# Fitting a nanobody to a four-helix bundle

The target is a four-helix bundle protein from Lachnospiraceae. The starting binder is a 121-residue nanobody, and the prediction cannot say with confidence where it sits on the target. Every structure and binding verdict here is calculated rather than measured.

Target sequence: MVYPEGKRTEVKGAEPMNQELEMQAMDFAIHVAELVKYLREEGGNFPLCDRLLTAATGLGCDCRAWSREGSGRVLGRALLLTEEIDYVLEIALRAGYLNDKQSRPIREDCKRLRRQLETCAREIRE

Starting nanobody: EVQLVESGGGLVQAGGSLRLSCAASGRTFSTYYMGWFRQAPGKERTFVARISSSGGSTYYADSVKGRFTISRDNAKNTVYLQMNSLKPEDTAIYYCAAGEILDYRFEGAYWGQGTQVTVSS

Co-folded model of the target and the binder:
């Protein structure tokens, strides 16, 4: 899939899945940043805040790179980052920094992003 | 705990504009995701718009995208809904919702009592 203008006659986005993934990953990273702000200021200063934010922004950057360049290399890294984020969120939950109600939407969104990335990675390998 | 009071509803002609406000009482308004929902007579409450606690992320239902704008002023503990190009199908009771930290789907949200918006042709 190539992004240069003029290579395609399609009027709407040529790679809707890639663009949707990039937009969802950006929105997810913003939610993580909001969570980190809470954890630092109100929620007991969770010691893994920096790691959580770094993983979320790395995921967003990888999704952007995939959307713009189509590089399959970044999909593997993005998948590992979703696992890292899920793991750190579970630590926050089980260590008492978040309760289940607080963490459920962001954990579900992380899993949804992982499934989308798995689909993209499978399609490249096949 | 938070209490929410909507205001700014009323009767407006099609094509007109209206600005709704939602004043929040209680502490830590800046940590809440805020949203607007609406309920037409005989129908279920439906999502209209959401804004993240910092204001950095907004999201709109397709039916209002491009016509409505959600915003917030954390210094005034207030969220707004600017409604432009109003249509009769926008007629509903509009509810403000507050989702505590990360409840951006509003599954355990606090709700206001609503404000009526009526759009006449």
């Amino acid at each position: 899939m190539v992004y240069p203008e003029g290579k395609r006659t399609e009027v709407k986005g040529a790679e809707p899945m890639n663009q949707e993934l990039e937009m969802q990953a950006m929105d997810f990273a913003i939610h993580v940043a909001e969570l980190v702000k809470y954890l630092r200021e109100e929620g007991g200063n969770f010691p893994l805040c920096d790691r959580l934010l770094t993983a979320a922004t790395g995921l967003g950057c990888d999704c952007r790179a995939w959307s713009r360049e189509g590089s399959g290399r970044v999909l593997g890294r993005a998948l590992l980052l979703t696992e890292e984020i899920d793991y750190v969120l579970e630590i926050a939950l089980r260590a008492g920094y978040l309760n289940d109600k607080q963490s459920r939407p962001i954990r579900e969104d992380c899993k949804r992003l992982r499934r989308q990335l798995e689909t993209c990675a499978r399609e490249i390998r096949e | 705990e938070v209490q929410l009071v909507e205001s700014g509803g009323g009767l407006v002609q099609a094509g007109g504009s209206l600005r709704l406000s939602c004043a929040a009482s209680g502490r830590t308004f800046s940590t809440y995701y805020m949203g607007w929902f609406r309920q037409a007579p005989g129908k279920e409450r439906t999502f209209v718009a959401r804004i993240s606690s910092s204001g950095g992320s907004t999201y709109y239902a397709d039916s209002v995208k491009g016509r409505f704008t959600i915003s917030r002023d954390n210094a005034k503990n207030t969220v707004y809904l600017q409604m432009n190009s109003l249509k009769p199908e926008d007629t509903a009771i509009y509810y403000c919702a507050a989702g505590e930290i990360l409840d951006y789907r509003f599954e355990g949200a606090y709700w206001g009592q609503g404000t009526q918006v009526t759009v006449s042709s």

Residues are numbered sequentially along each chain, without an antibody numbering scheme. All mutations are in the nanobody, and each trial is compared with the best version so far, the working design.

## Trial 1: T31N

T31N, in CDR1, increases predicted affinity. The nanobody now has a defined placement, with N31 hydrogen bonding to the target's E42. Asparagine's amide is a good donor for a carboxylate and reaches farther than threonine's hydroxyl, which may help anchor the loop. This becomes the working design.

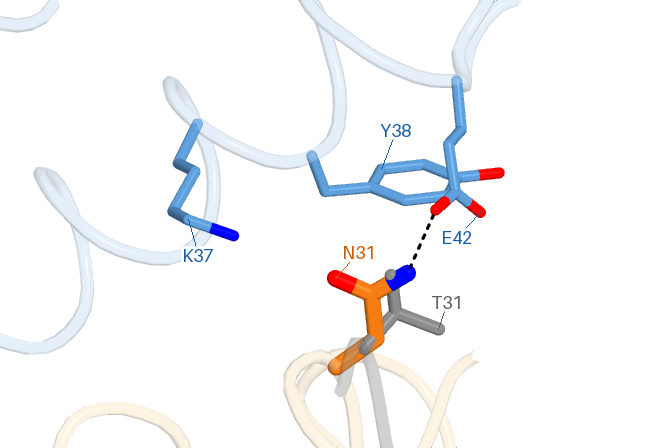
T31N near the target's K37, Y38 and E42, with the old side chain gray, the new one orange and target residues blue. Here and below, any dashes link polar atoms that lie close in one sampled model; only those that persist from model to model count as bonds in the text.

## Trial 2: S53D, E100D and Y104W

S53D in CDR2, with E100D and Y104W in CDR3, ranks far lower, and the placement becomes uncertain. S53 grazed the target's E34, so aspartate there could be repelled. E100 had no consistent partner, while Y104 lay against the target's H31, P105 and D109, hydrogen bonding to D109 and the backbone of P105 and I106. The three effects cannot be separated.

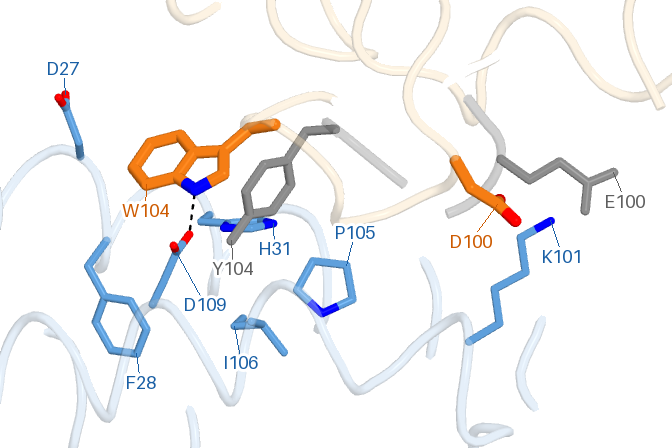
Y104W and E100D, with target residues including H31, P105, I106 and D109.

## Trial 3: G56F

G56F, in CDR2, is disfavored by the calculation. The glycine only brushed the target's I30 and E34, and with phenylalanine no reliable arrangement emerges. The ring may be too bulky, or the loop may need glycine's backbone freedom.

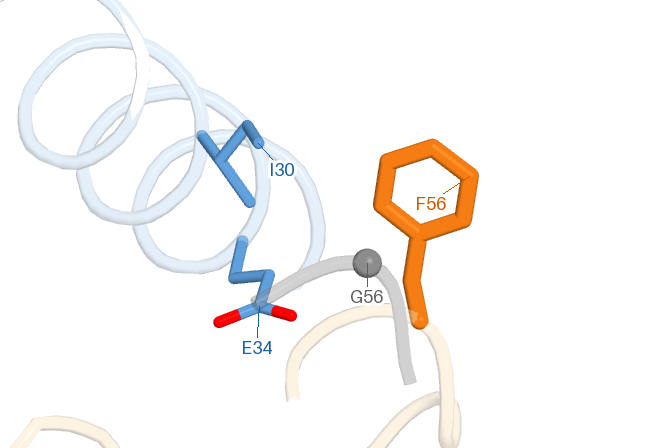
G56F beside the target's I30 and E34.

## Trial 4: I101L and L102E

With I101L and L102E in CDR3, predicted binding is reduced. I101 rested on the target's Y38, and L102 on its H31, L35 and I106. The variant cannot be placed confidently. Burying a charge on that largely hydrophobic patch could be costly, though the reshaped side chain at 101 may also contribute.

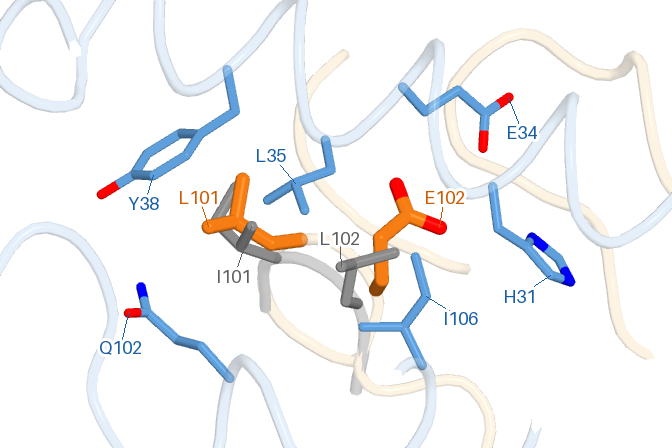
L102E and I101L laid onto the earlier design's pose, near target residues including H31, L35, Y38 and I106.

## Trial 5: S54N

The CDR2 variant S54N is expected to be a weaker binder. S54 sat against the target's E34, hydrogen bonding through both side chain and backbone. Asparagine leaves the docking unresolved, suggesting that this snug arrangement suits a small hydroxyl better than an amide.

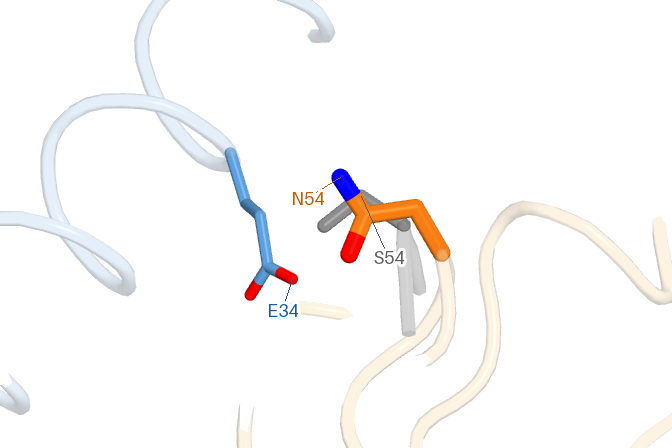
S54N next to the target's E34.

## Trial 6: L102N

L102N leaves predicted binding essentially unchanged. Of leucine's contacts with the target's H31, L35 and I106, asparagine keeps only L35. A large hydrophobic side chain is apparently dispensable here. With no gain, the working design keeps L102.

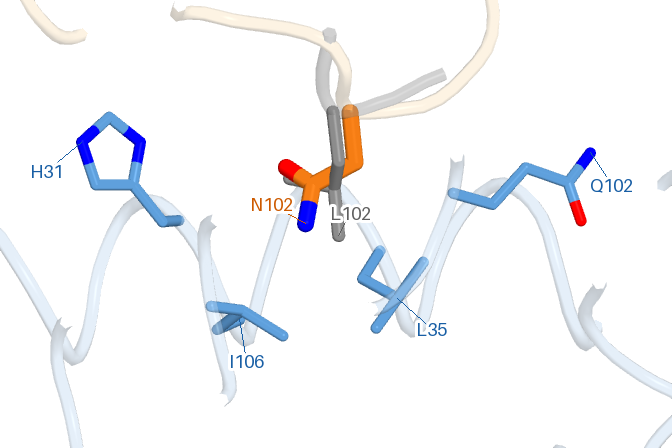
L102N among the target's H31, L35, Q102 and I106.

## Trial 7: Y33R, G55T and Y59F

Combining Y33R in CDR1 with G55T and Y59F in CDR2 decreases predicted affinity. Y33 lay against the target's H31 and hydrogen bonded to H31 and E34, G55 skimmed E34, and Y59 touched the target's Y3. No dependable placement remains. Arginine might complement E34's charge, but it cannot copy tyrosine's shape, and any of the three mutations could be responsible.

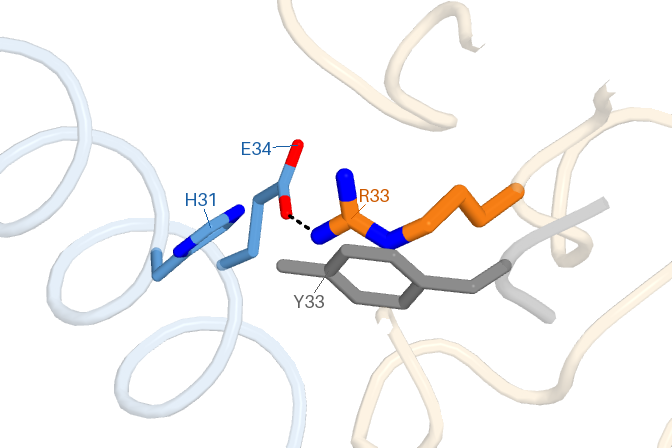
Y33R beside the target's H31 and E34.

## Trial 8: S54D

S54D ranks lower, and the complex is no longer well defined. Serine's hydroxyl bond to the target's E34 gives way to a potential meeting of two negative charges. Since neutral asparagine also fared worse, size or geometry probably matters too.

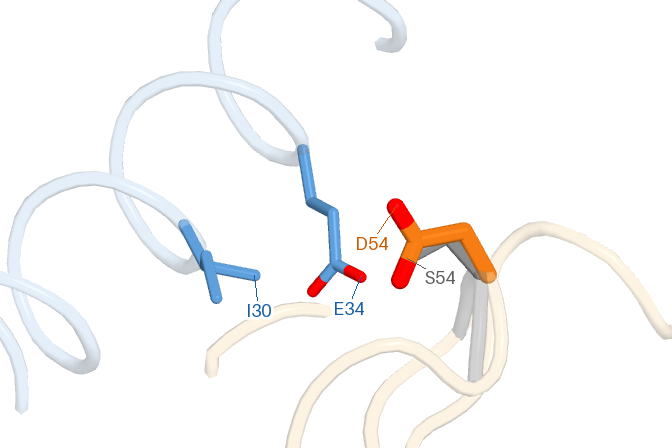
S54D laid onto the earlier design's pose, near the target's I30 and E34.

## Trial 9: S54K and L102I

The calculation disfavors S54K with L102I and finds no trustworthy placement. Lysine offers the target's E34 an opposite charge but is much longer than the serine that bonded there. Isoleucine moves a branch closer to the backbone where leucine met the target's H31, L35 and I106. Neither is isolated, but all three replacements for S54 have come with a predicted loss.

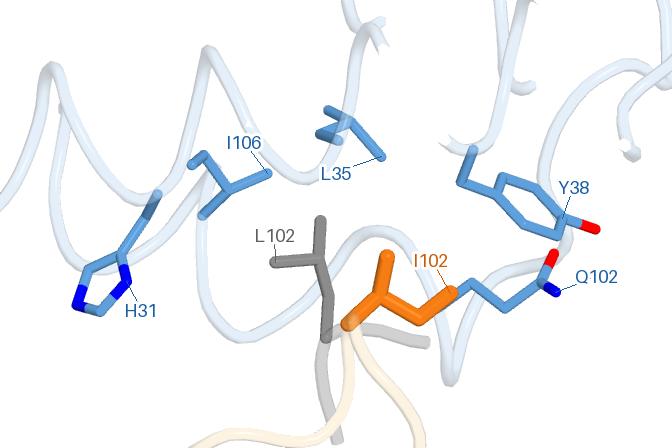
L102I with the target's H31, L35, Y38, Q102 and I106.

## Trial 10: S52F, L102G and Y104W

S52F in CDR2, together with L102G and Y104W, is expected to make a much stronger binder. The nanobody repositions. F52 leans against the target's E34, where serine had a hydrogen bond. G102 gives up leucine's contacts and just grazes the target's Q102 and P105. W104 covers the target's H31, P105 and I106, without tyrosine's hydrogen bonds.

Elsewhere, the nanobody's Y33 leaves H31 to lie against E34, and S54 loses its backbone bond to E34. Framework residues F37 and E44 reach the target's M1 and V2.

Glycine may make room for tryptophan, which would fit Y104W's different showing in trial 2, but no mutation earns the credit alone. All three join the working design.

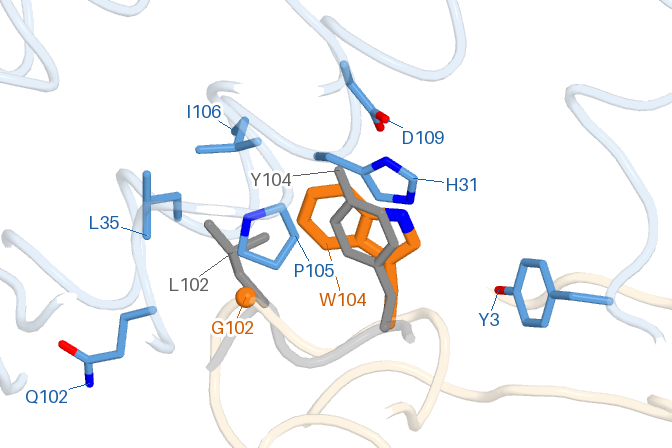
Y104W and L102G, with target residues including H31, Q102, P105 and I106.

## Trial 11: Y33F and R105L

Y33F with the CDR3 mutation R105L sharply reduces predicted binding, leaving the placement in doubt. Phenylalanine lacks the hydroxyl that Y33 offered the target's E34. R105 touched the target's Y3 and formed a salt bridge with D109, despite the nearby positive charge of the target's R112. Leucine cannot make that bridge, so either polar loss could matter.

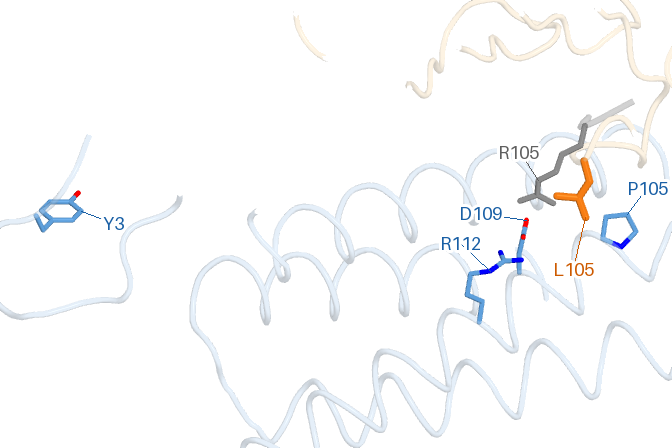
R105L near the target's Y3, P105, D109 and R112.

## Trial 12: Y33T

Y33T alone ranks far lower. Tyrosine both touched and hydrogen bonded to the target's E34, while threonine makes no lasting contact. The nanobody moves: F52 meets the target's I30 and H31, and S53's backbone bonds to E34, but framework contacts with the target's M1 and V2 disappear. A hydroxyl seems insufficient without the ring's reach.

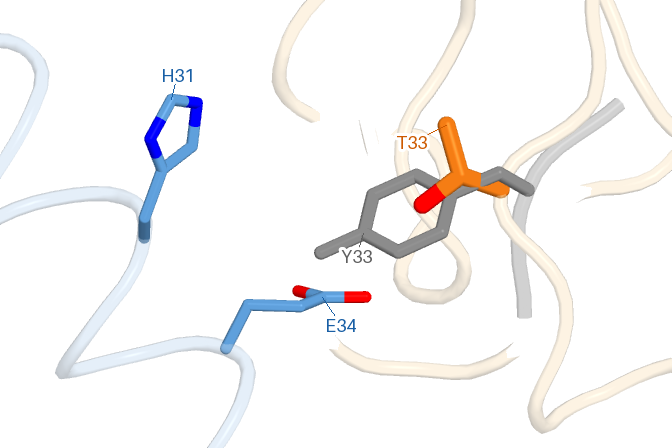
Y33T near the target's H31 and E34.

## Trial 13: F52I

With F52I, predicted affinity decreases steeply and the docking becomes unreliable. Phenylalanine presented a flat face to the target's E34. Isoleucine is also hydrophobic but shorter and branched, so shape probably counts here.

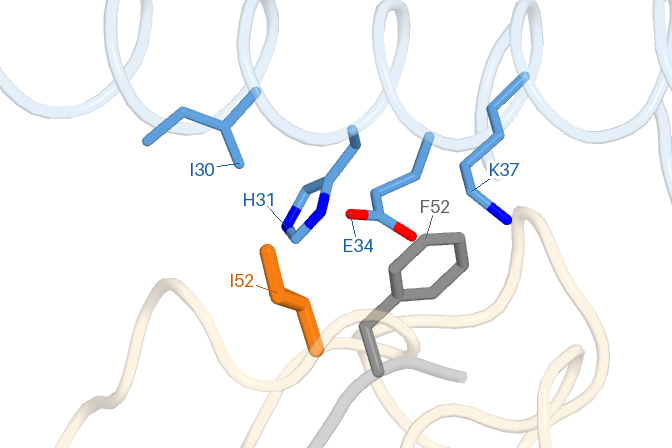
F52I with the target's I30, H31, E34 and K37.

## Trial 14: G108S

G108S, in CDR3, is favored by the calculation and carried forward. Neither residue consistently touches the target, so the contacts do not explain the gain. Serine might steady the loop by limiting backbone flexibility.

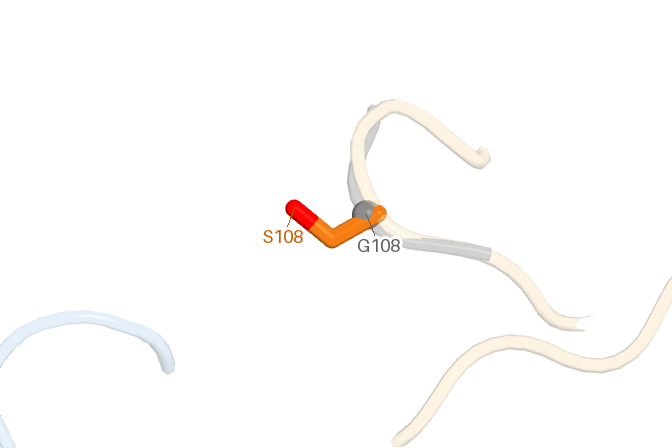
G108S, with no target residue close enough to be drawn.

## Trial 15: Y32R and E100D

Y32R in CDR1, paired with E100D, improves predicted binding. Neither old residue had a regular partner. R32 now lies along the target's Y38 and forms a salt bridge with E42, while D100 hydrogen bonds to the target's Q102. The nanobody's N31 and F52 also gain contact with the target's K37. Both new side chains find complementary partners, so either could contribute, and both enter the working design.

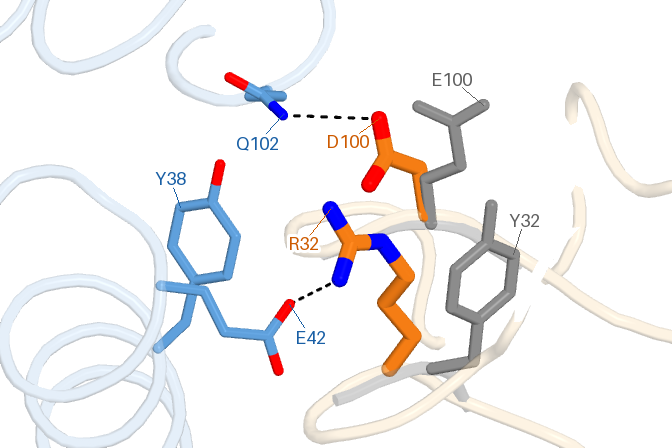
Y32R and E100D with the target's Y38, E42 and Q102.

## Trial 16: R50N

R50N, in CDR2, is strongly disfavored by the calculation. Arginine only skimmed the target's Y3 and H31, and asparagine has no stable contact, yet the whole nanobody moves. F52 picks up the target's I30 and H31 and S53 bonds to E34, while N31 loses its hold on the target's K37 and Y38. R50's light contacts hardly explain this; it may support neighboring loops.

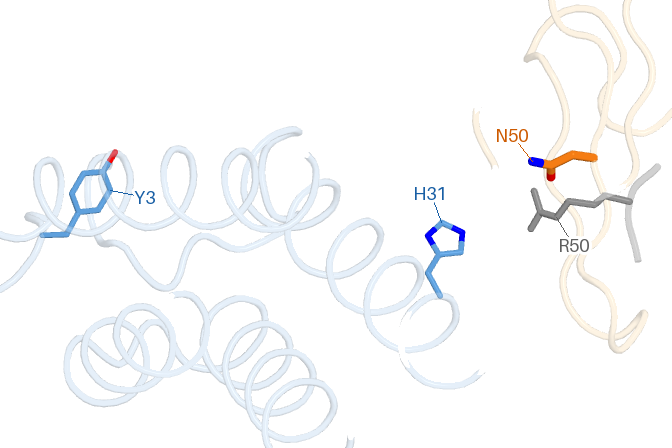
R50N near the target's Y3 and H31.

## Trial 17: Y59H, I101L and R105N

Y59H, I101L and R105N together are expected to give a much weaker binder, with no clear placement. Y59 no longer had a consistent partner, but I101 nestled against the target's L35, Y38 and Q102, and R105 paired with D109. Reshaping that fit and removing the salt bridge are both plausible causes.

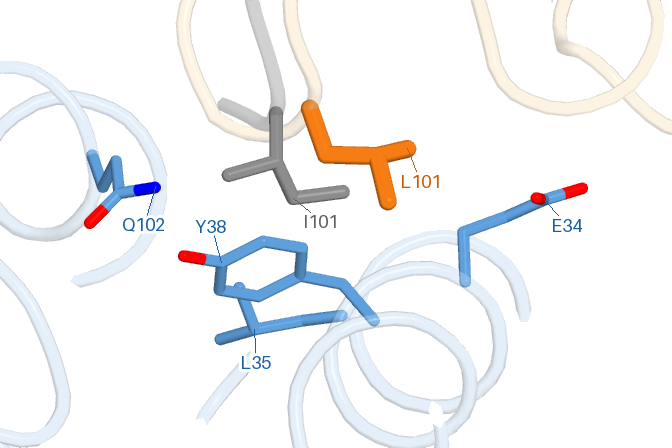
I101L among the target's E34, L35, Y38 and Q102.

## The final design

The best design overall comes from trial 15 and carries T31N, Y32R, S52F, E100D, L102G, Y104W and G108S. It ranks far higher than the start, and its interface is predicted with confidence.

Final nanobody: EVQLVESGGGLVQAGGSLRLSCAASGRTFSNRYMGWFRQAPGKERTFVARIFSSGGSTYYADSVKGRFTISRDNAKNTVYLQMNSLKPEDTAIYYCAAGDIGDWRFESAYWGQGTQVTVSS

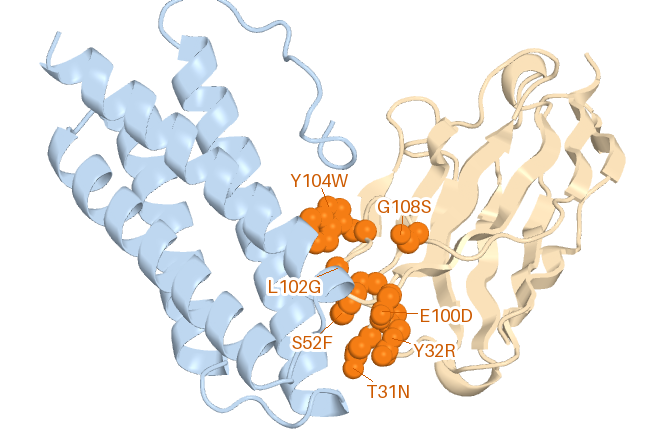
The final complex, with the target pale blue, the nanobody pale orange and side chains that differ from the start as orange spheres.

## What this target wants

The predictions favor hydrogen bond donors and positive charge facing the target's acidic residues. The nanobody's N31 bonds to K37, E41 and E42, R32 pairs with E42, and R105 bridges to D109. Around the target's E34, they favor aromatic shape plus hydroxyls, supplied by F52, Y33 and S57.

Hydrophobic side chains carry much of the rest. I101 fits against the target's L35 and Y38, W104 covers H31, P105 and I106, and framework residues F37 and F47 meet the target's Y3. D100 adds a hydrogen bond to the target's Q102. In this arrangement, nanobody position 102 needs no side chain, and serine is preferred over glycine at 108.

The calculations argue against shrinking the rings at nanobody positions 33 and 52, shortening R50 and, as tested in the earlier pose, enlarging S54 or G56. Replacing I101 or R105 also looks risky, although those mutations were only tried in combinations.